# Designing a nanobody against a MYND-type domain-containing protein

The target is a MYND-type domain-containing protein from Auriculariales sp. MPI-PUGE-AT-0066.

Target sequence: MSLSSRPDTMLFTLIEQFEELYMCGGPSCLRRAEELEKPLRKCQRCRLLRYCSTDCQLEGWNWQQSPHKITCKMIPRFTAILGNVNETHGHIDNVSERIYRAVEDAGVSWHDGDLVATALSKLIFLREAIERT

Starting nanobody, numbered sequentially along its chain: QVQLVESGGGLVQAGGSLRLSCAASESTVSTVEMGWFRQAPGPEREFVATISWYGDSTYYRNSVKGRFTISRDNAKNTVYLQMNNMKPEDTAVYYCAAYGPDEKNPYKFKWYWGQGTQVTVSS

This is the structural model for those sequences.
Amino acid sequence: MSLSSRPDTMLFTLIEQFEELYMCGGPSCLRRAEELEKPLRKCQRCRLLRYCSTDCQLEGWNWQQSPHKITCKMIPRFTAILGNVNETHGHIDNVSERIYRAVEDAGVSWHDGDLVATALSKLIFLREAIERT
Amino acid sequence: QVQLVESGGGLVQAGGSLRLSCAASESTVSTVEMGWFRQAPGPEREFVATISWYGDSTYYRNSVKGRFTISRDNAKNTVYLQMNNMKPEDTAVYYCAAYGPDEKNPYKFKWYWGQGTQVTVSS
């Protein structure tokens, strides 16, 4: 069984990859802070999604395909789990088992994880069109 | 590691239909998003459609909504793009893409790309 077949690690890897893009979460924008020559503001509740303007934040909030209003309060439960696992000095070899155990211990829904993963992956997919131009 | 092979491209008259297939060499369980991009001569590459592994959520470029449908068959590890009512502006090389874990480093994601299949719509 490979680590890549464990759904529990895919979400947390996706969260880290999304954070590294440092981009506006407005589906019609998706510009990085460096492209806009200004910093982005984090959503105060989820602390993962960033926006360059209130218009982009509203667009993301009401985005028909994957509205942030659904996932916003779910995200902190998952990022808190990731933060706790990263704070340990354990070996990387058991990271997926630690994450899986932490999610189960916290009673966090994997269905909610699927919704968060969908929201982030669609934004990343749309951003890739811009990167390839 | 996922390898993607497109098929189904070709020449079609305006108003006609084509169905593209993208066969994945491994289960799509390990990818989080799959979809299609296209690139016409001169214009830059553009997004066409996506389908999420989680929950079968789809998303379309506005210019293809109502004409194109993305779907998947998990038993065949295949994603499809049904293209109806085709227009000359749909002429492009269509690329299948997937985003998912790198087999050599499961704590990183990477893009997987097909080689592309030509679609030509004559007027």

Every structure and outcome here is computed, and none has been measured.

## 1. Tyr107→Arg

What happens when a ring in the binder's CDR3 loop becomes a positive side chain?

Prediction: The change is computed to be favorable, and this mutant becomes the working design. Tyr107 rests against target Val95, whereas arginine forms a salt bridge with target Glu16 and a backbone hydrogen bond to Gln17. These polar links appear to outweigh the lost packing.

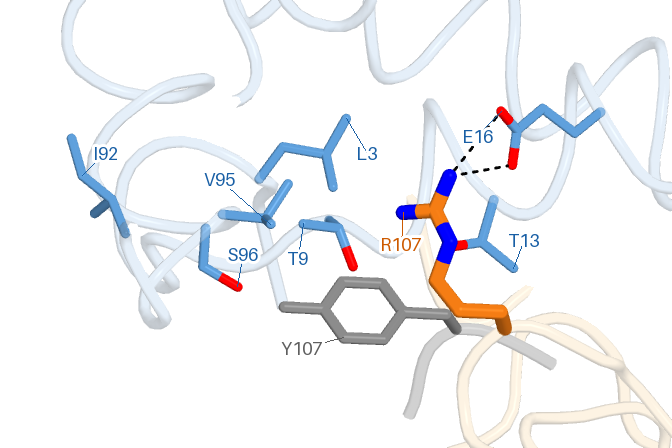
Tyr107→Arg, with the old side chain gray, the new one orange, and target residues including Thr13, Glu16 and Val95 blue. In every panel, a dashed line is a polar contact in that particular model; a bond that most other predictions lack is treated as absent in the text.

## 2. Glu33→Trp + Tyr59→Phe + Trp111→Phe

How does the binder fare with fewer polar groups?

Prediction: The combination is predicted to be advantageous and is carried forward. Trp33 gives up glutamate's salt bridge to target Lys122 but keeps its contacts with Ser121 and Phe125. Phe59 retains tyrosine's partners, and Phe111 still lies against target Ile124, Phe125 and Glu128, without the hydrogen bond to Glu128. This surface seems to prize nonpolar packing, though no single change can take the credit.

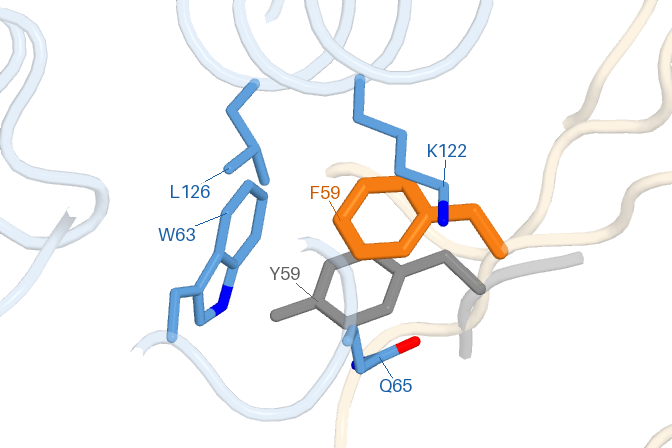
Tyr59→Phe beside target Trp63, Gln65, Lys122 and Leu126.

## 3. Thr50→Glu + Tyr99→Ile

What follows from an acid in CDR2 and a branched side chain in CDR3?

Prediction: The pair is computed to be strongly unfavorable. Glu50 trades contact with target Phe125 for a salt bridge to Lys122, while Ile99 meets target Ser121 instead of Ile124. The binder shifts, and its Phe47 also loses target Phe125. The new charge pair apparently cannot repay that packing.

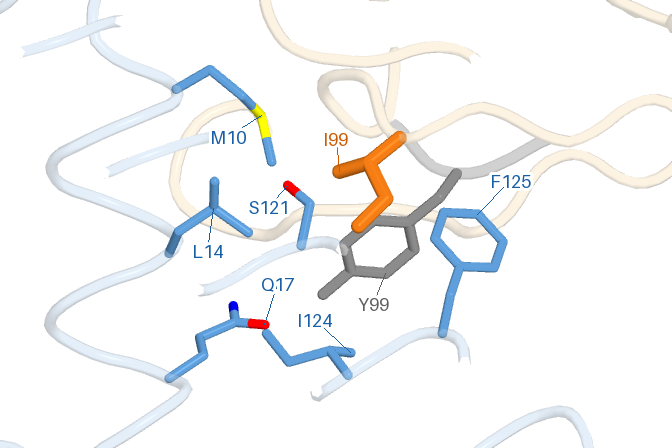
Tyr99→Ile among target Leu14, Ser121, Ile124 and Phe125.

## 4. Ser57→Ala

Does this CDR2 hydroxyl matter?

Prediction: Its removal is predicted to be tolerated, with no clear gain, so the working design keeps serine. Either residue only grazes target Thr118, which suggests that little depends on the hydroxyl.

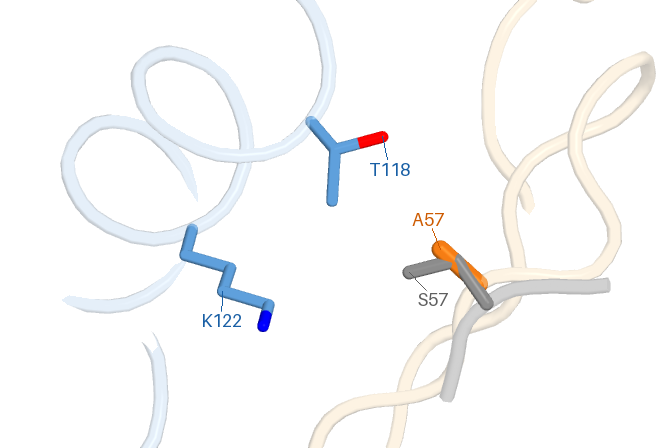
Ser57→Ala near target Thr118 and Lys122.

## 5. Phe59→Tyr + Tyr99→His + Pro101→Leu

What if tyrosine returns at position 59 alongside two CDR3 changes?

Prediction: This mutant is predicted to be severely damaging. In a shifted pose, Tyr59 keeps target Gln65 but loses Trp63, Lys122 and Leu126. His99 merely brushes target Leu14, where tyrosine covers Leu14, Ile124 and Phe125. Leu101 gains packing against target Met10, seemingly too little to compensate.

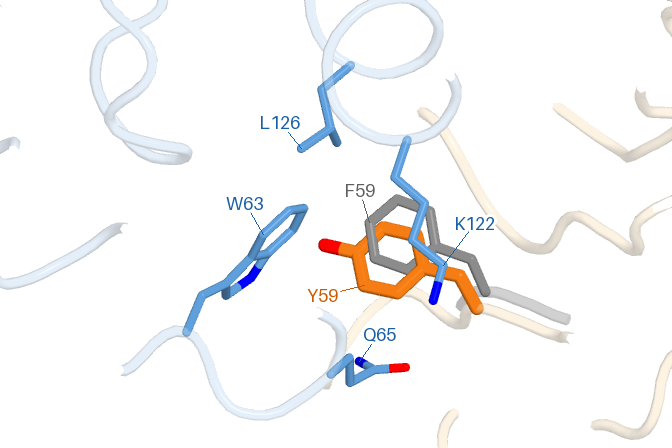
Phe59→Tyr with target Trp63, Gln65, Lys122 and Leu126.

## 6. Val29→His + Phe59→Glu + Phe109→Tyr

What does a more polar residue in each CDR do?

Prediction: The set is computed to be highly unfavorable, and the binder cannot be placed reliably. In the working design Val29 hardly reaches the target, but Phe59 lies against target Trp63 and Leu126, and Phe109 against target Met10 and Leu14. Adding polarity at these greasy patches is a plausible cause.

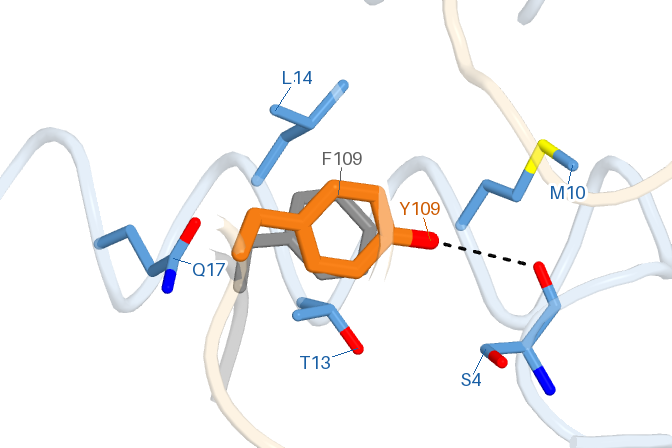
Phe109→Tyr beside target Met10, Thr13, Leu14 and Gln17.

## 7. Tyr99→Gln

How does an amide compare with a ring here?

Prediction: This change alone is predicted to be very damaging. Tyrosine presses against target Leu14, Ile124 and Phe125, while glutamine only skims them. The patch probably needs a broad ring, which also fits the poor showing of the mutants carrying Ile99 or His99.

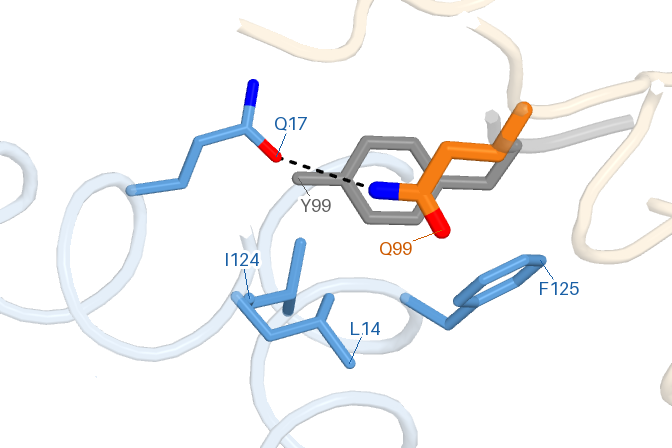
Tyr99→Gln facing target Leu14, Gln17, Ile124 and Phe125.

## 8. Tyr54→Leu + Phe109→Thr + Phe111→Asn

What if three aromatic side chains become smaller ones?

Prediction: Together they are computed to be strongly unfavorable. The binder adopts a different pose, with position 54 moving from target Leu3 to Asp114. Thr109 and Asn111 hydrogen-bond to target Gln17 and Glu128, respectively, but lose the rings' contacts with Thr13, Leu14 and Ile124. Hydrogen bonds seem a poor substitute for that coverage.

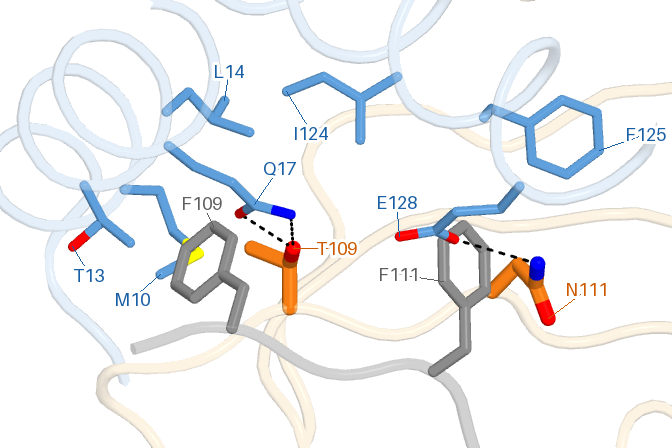
Phe109→Thr + Phe111→Asn with target Met10, Leu14, Gln17, Ile124, Phe125 and Glu128.

## 9. Tyr54→Leu

What does this change do by itself?

Prediction: Leucine is predicted to be tolerated but no better, so Tyr54 stays. The contact with target Leu3 disappears without a steady replacement. By inference, the previous mutant suffers mainly from its changes at 109, 111 or both.

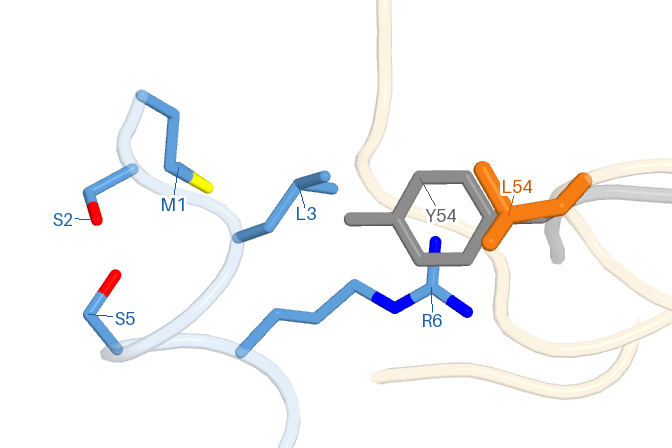
Tyr54→Leu near target Met1, Leu3 and Arg6.

## 10. Lys108→Tyr + Phe111→Lys

What comes of moving a positive charge along CDR3?

Prediction: The result is computed to be highly unfavorable, with no dependable pose. The changes remove Lys108's salt bridge to target Glu20 and put a charge where Phe111 meets target Ile124 and Phe125. Either could be costly, even with target Glu128 nearby as a potential partner for lysine.

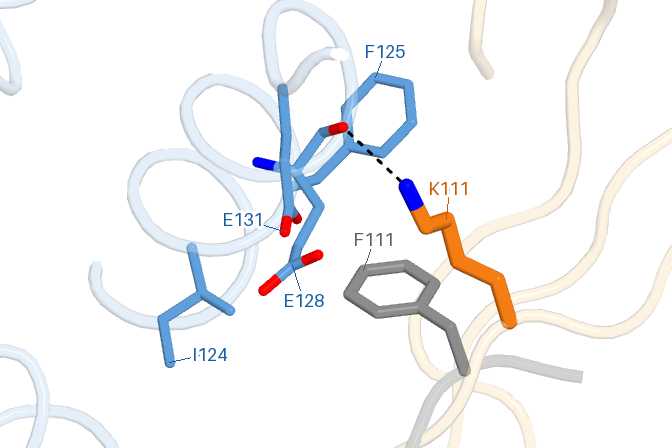
Phe111→Lys beside target Ile124, Phe125, Glu128 and Glu131.

## 11. Thr50→Leu

How does a longer, nonpolar side chain fare at position 50?

Prediction: Leucine is predicted to be advantageous and joins the working design. Threonine touches only target Phe125, while leucine also reaches Ser121 and Lys122. It probably fills the space beside this helix better, while keeping the aromatic contact that Glu50 loses.

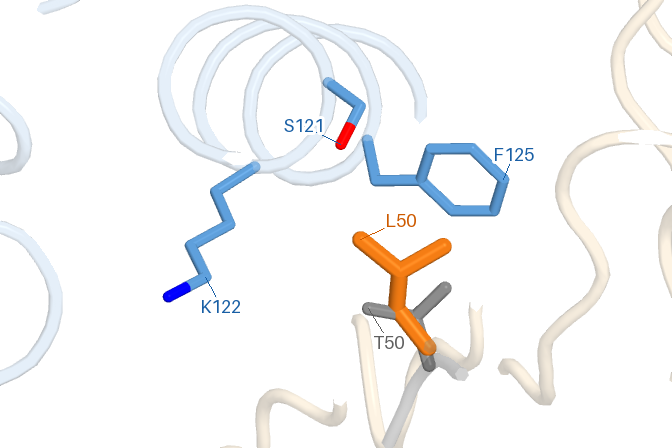
Thr50→Leu against target Ser121, Lys122 and Phe125.

## 12. Trp33→Ser + Leu50→Asp + Lys108→Gln

What do two small polar residues and a neutral amide bring?

Prediction: They are predicted to be severely damaging. Ser33 preserves the hydrogen bond to target Ser121, but in the shifted pose both Ser33 and Asp50 pack only against target Phe125. Gln108 loses the salt bridge to target Glu20. Thinner packing and the missing charge pair may both contribute.

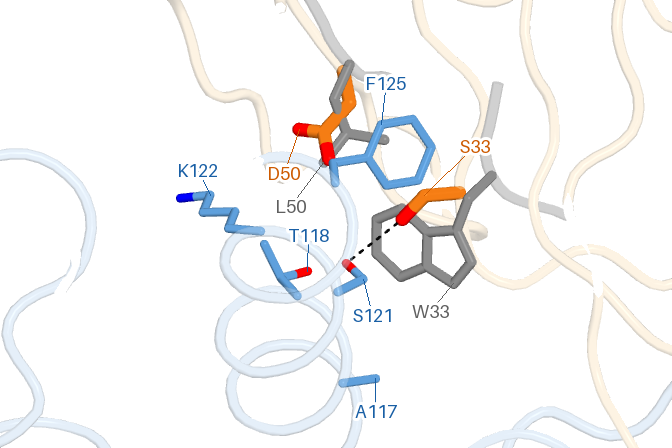
Trp33→Ser + Leu50→Asp with target Ala117, Ser121, Lys122 and Phe125.

## 13. Met34→Ile + Leu50→His + Tyr99→Asp

What if three neighbors of target Phe125 change at once?

Prediction: This mutant is computed to be very unfavorable, and its placement is uncertain. Met34 has only a glancing contact to lose, whereas Leu50 and Tyr99 both sit against target Phe125. Polar or charged replacements likely suit that ring poorly, as earlier mutants suggest.

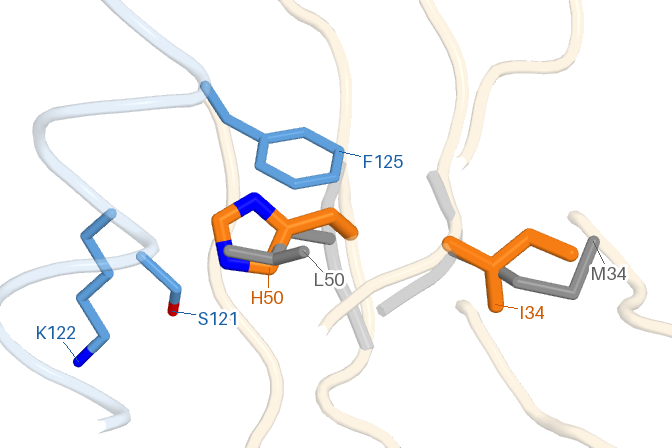
Leu50→His + Met34→Ile, overlaid on the working design's pose, with target Ser121, Lys122 and Phe125.

## 14. Phe111→Tyr

What difference does one added hydroxyl make?

Prediction: It is predicted to be highly damaging, leaving no trustworthy pose. Phe111 nestles against target Ile124, Phe125 and Glu128, where a hydroxyl at the ring's tip may not fit. The starting design accommodates tryptophan here, so size alone is an unlikely explanation, and the contacts do not settle the cause.

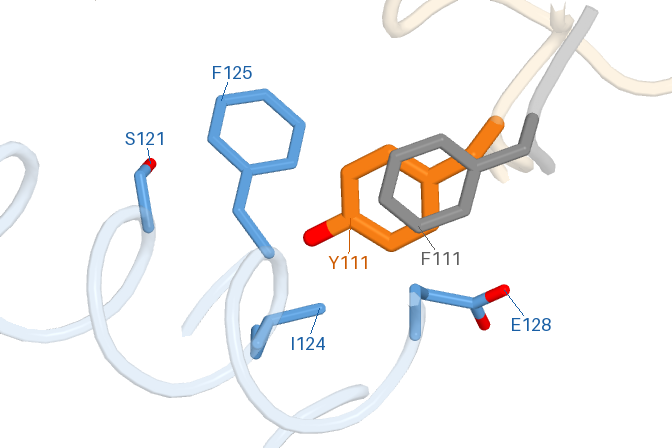
Phe111→Tyr beside target Ser121, Ile124, Phe125 and Glu128.

## 15. Val32→Phe + Gly55→Asn

What happens with larger residues in CDR1 and CDR2?

Prediction: The pair is computed to be favorable and is kept. Phe32 loses valine's contact with target Met10, and Asn55 only brushes target Asp114 and Thr118, so their own contacts explain little. The benefit may be indirect: binder Trp53 now meets target Met10, and binder Tyr54 settles against target Asp114 and Ala117. Binder Asp56 also no longer sits near the like-charged target Asp114.

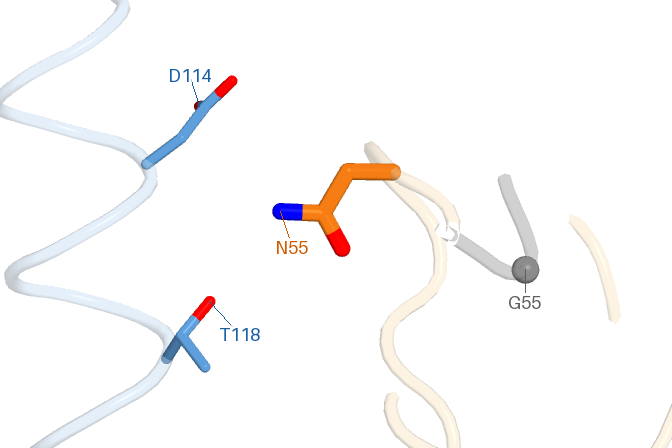
Gly55→Asn near target Asp114 and Thr118, with the previous binder overlaid on the new pose.

## What the predictions favor

Mutant 15 is the best design overall and is computed to be far more favorable than the start. It carries Val32→Phe + Glu33→Trp + Thr50→Leu + Gly55→Asn + Tyr59→Phe + Tyr107→Arg + Trp111→Phe.

Final sequence: QVQLVESGGGLVQAGGSLRLSCAASESTVSTFWMGWFRQAPGPEREFVALISWYNDSTFYRNSVKGRFTISRDNAKNTVYLQMNNMKPEDTAVYYCAAYGPDEKNPRKFKFYWGQGTQVTVSS

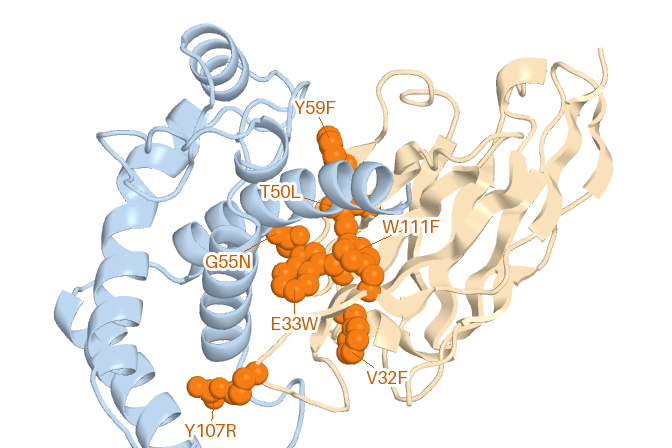
The final complex, with the target pale blue, the binder pale orange, and side chains that differ from the start as orange spheres.

The predictions favor a nonpolar, largely aromatic surface around target Phe125, supplied by binder Trp33, Phe37, Phe47, Leu50, Tyr99 and Phe111. Single changes support leucine at 50, tyrosine at 99 and phenylalanine at 111. Evidence is less direct for binder Phe59 against target Trp63 and Leu126, and for binder Phe109 against target Met10 and Leu14.

Positive charge appears to suit binder positions 107 and 108. Lys108 pairs with target Glu20, and Arg107 is favorable when introduced, although its salt bridge is not among the final contacts. Binder positions 54 and 57 tolerate the single changes tried.

The predictions disfavor shrinking the central rings, adding a hydroxyl at 111, or placing charges at 50, 59, 99 or 111, though those charges appear only alongside other changes. In this core, a new salt bridge or hydrogen bond is not expected to make up for lost packing.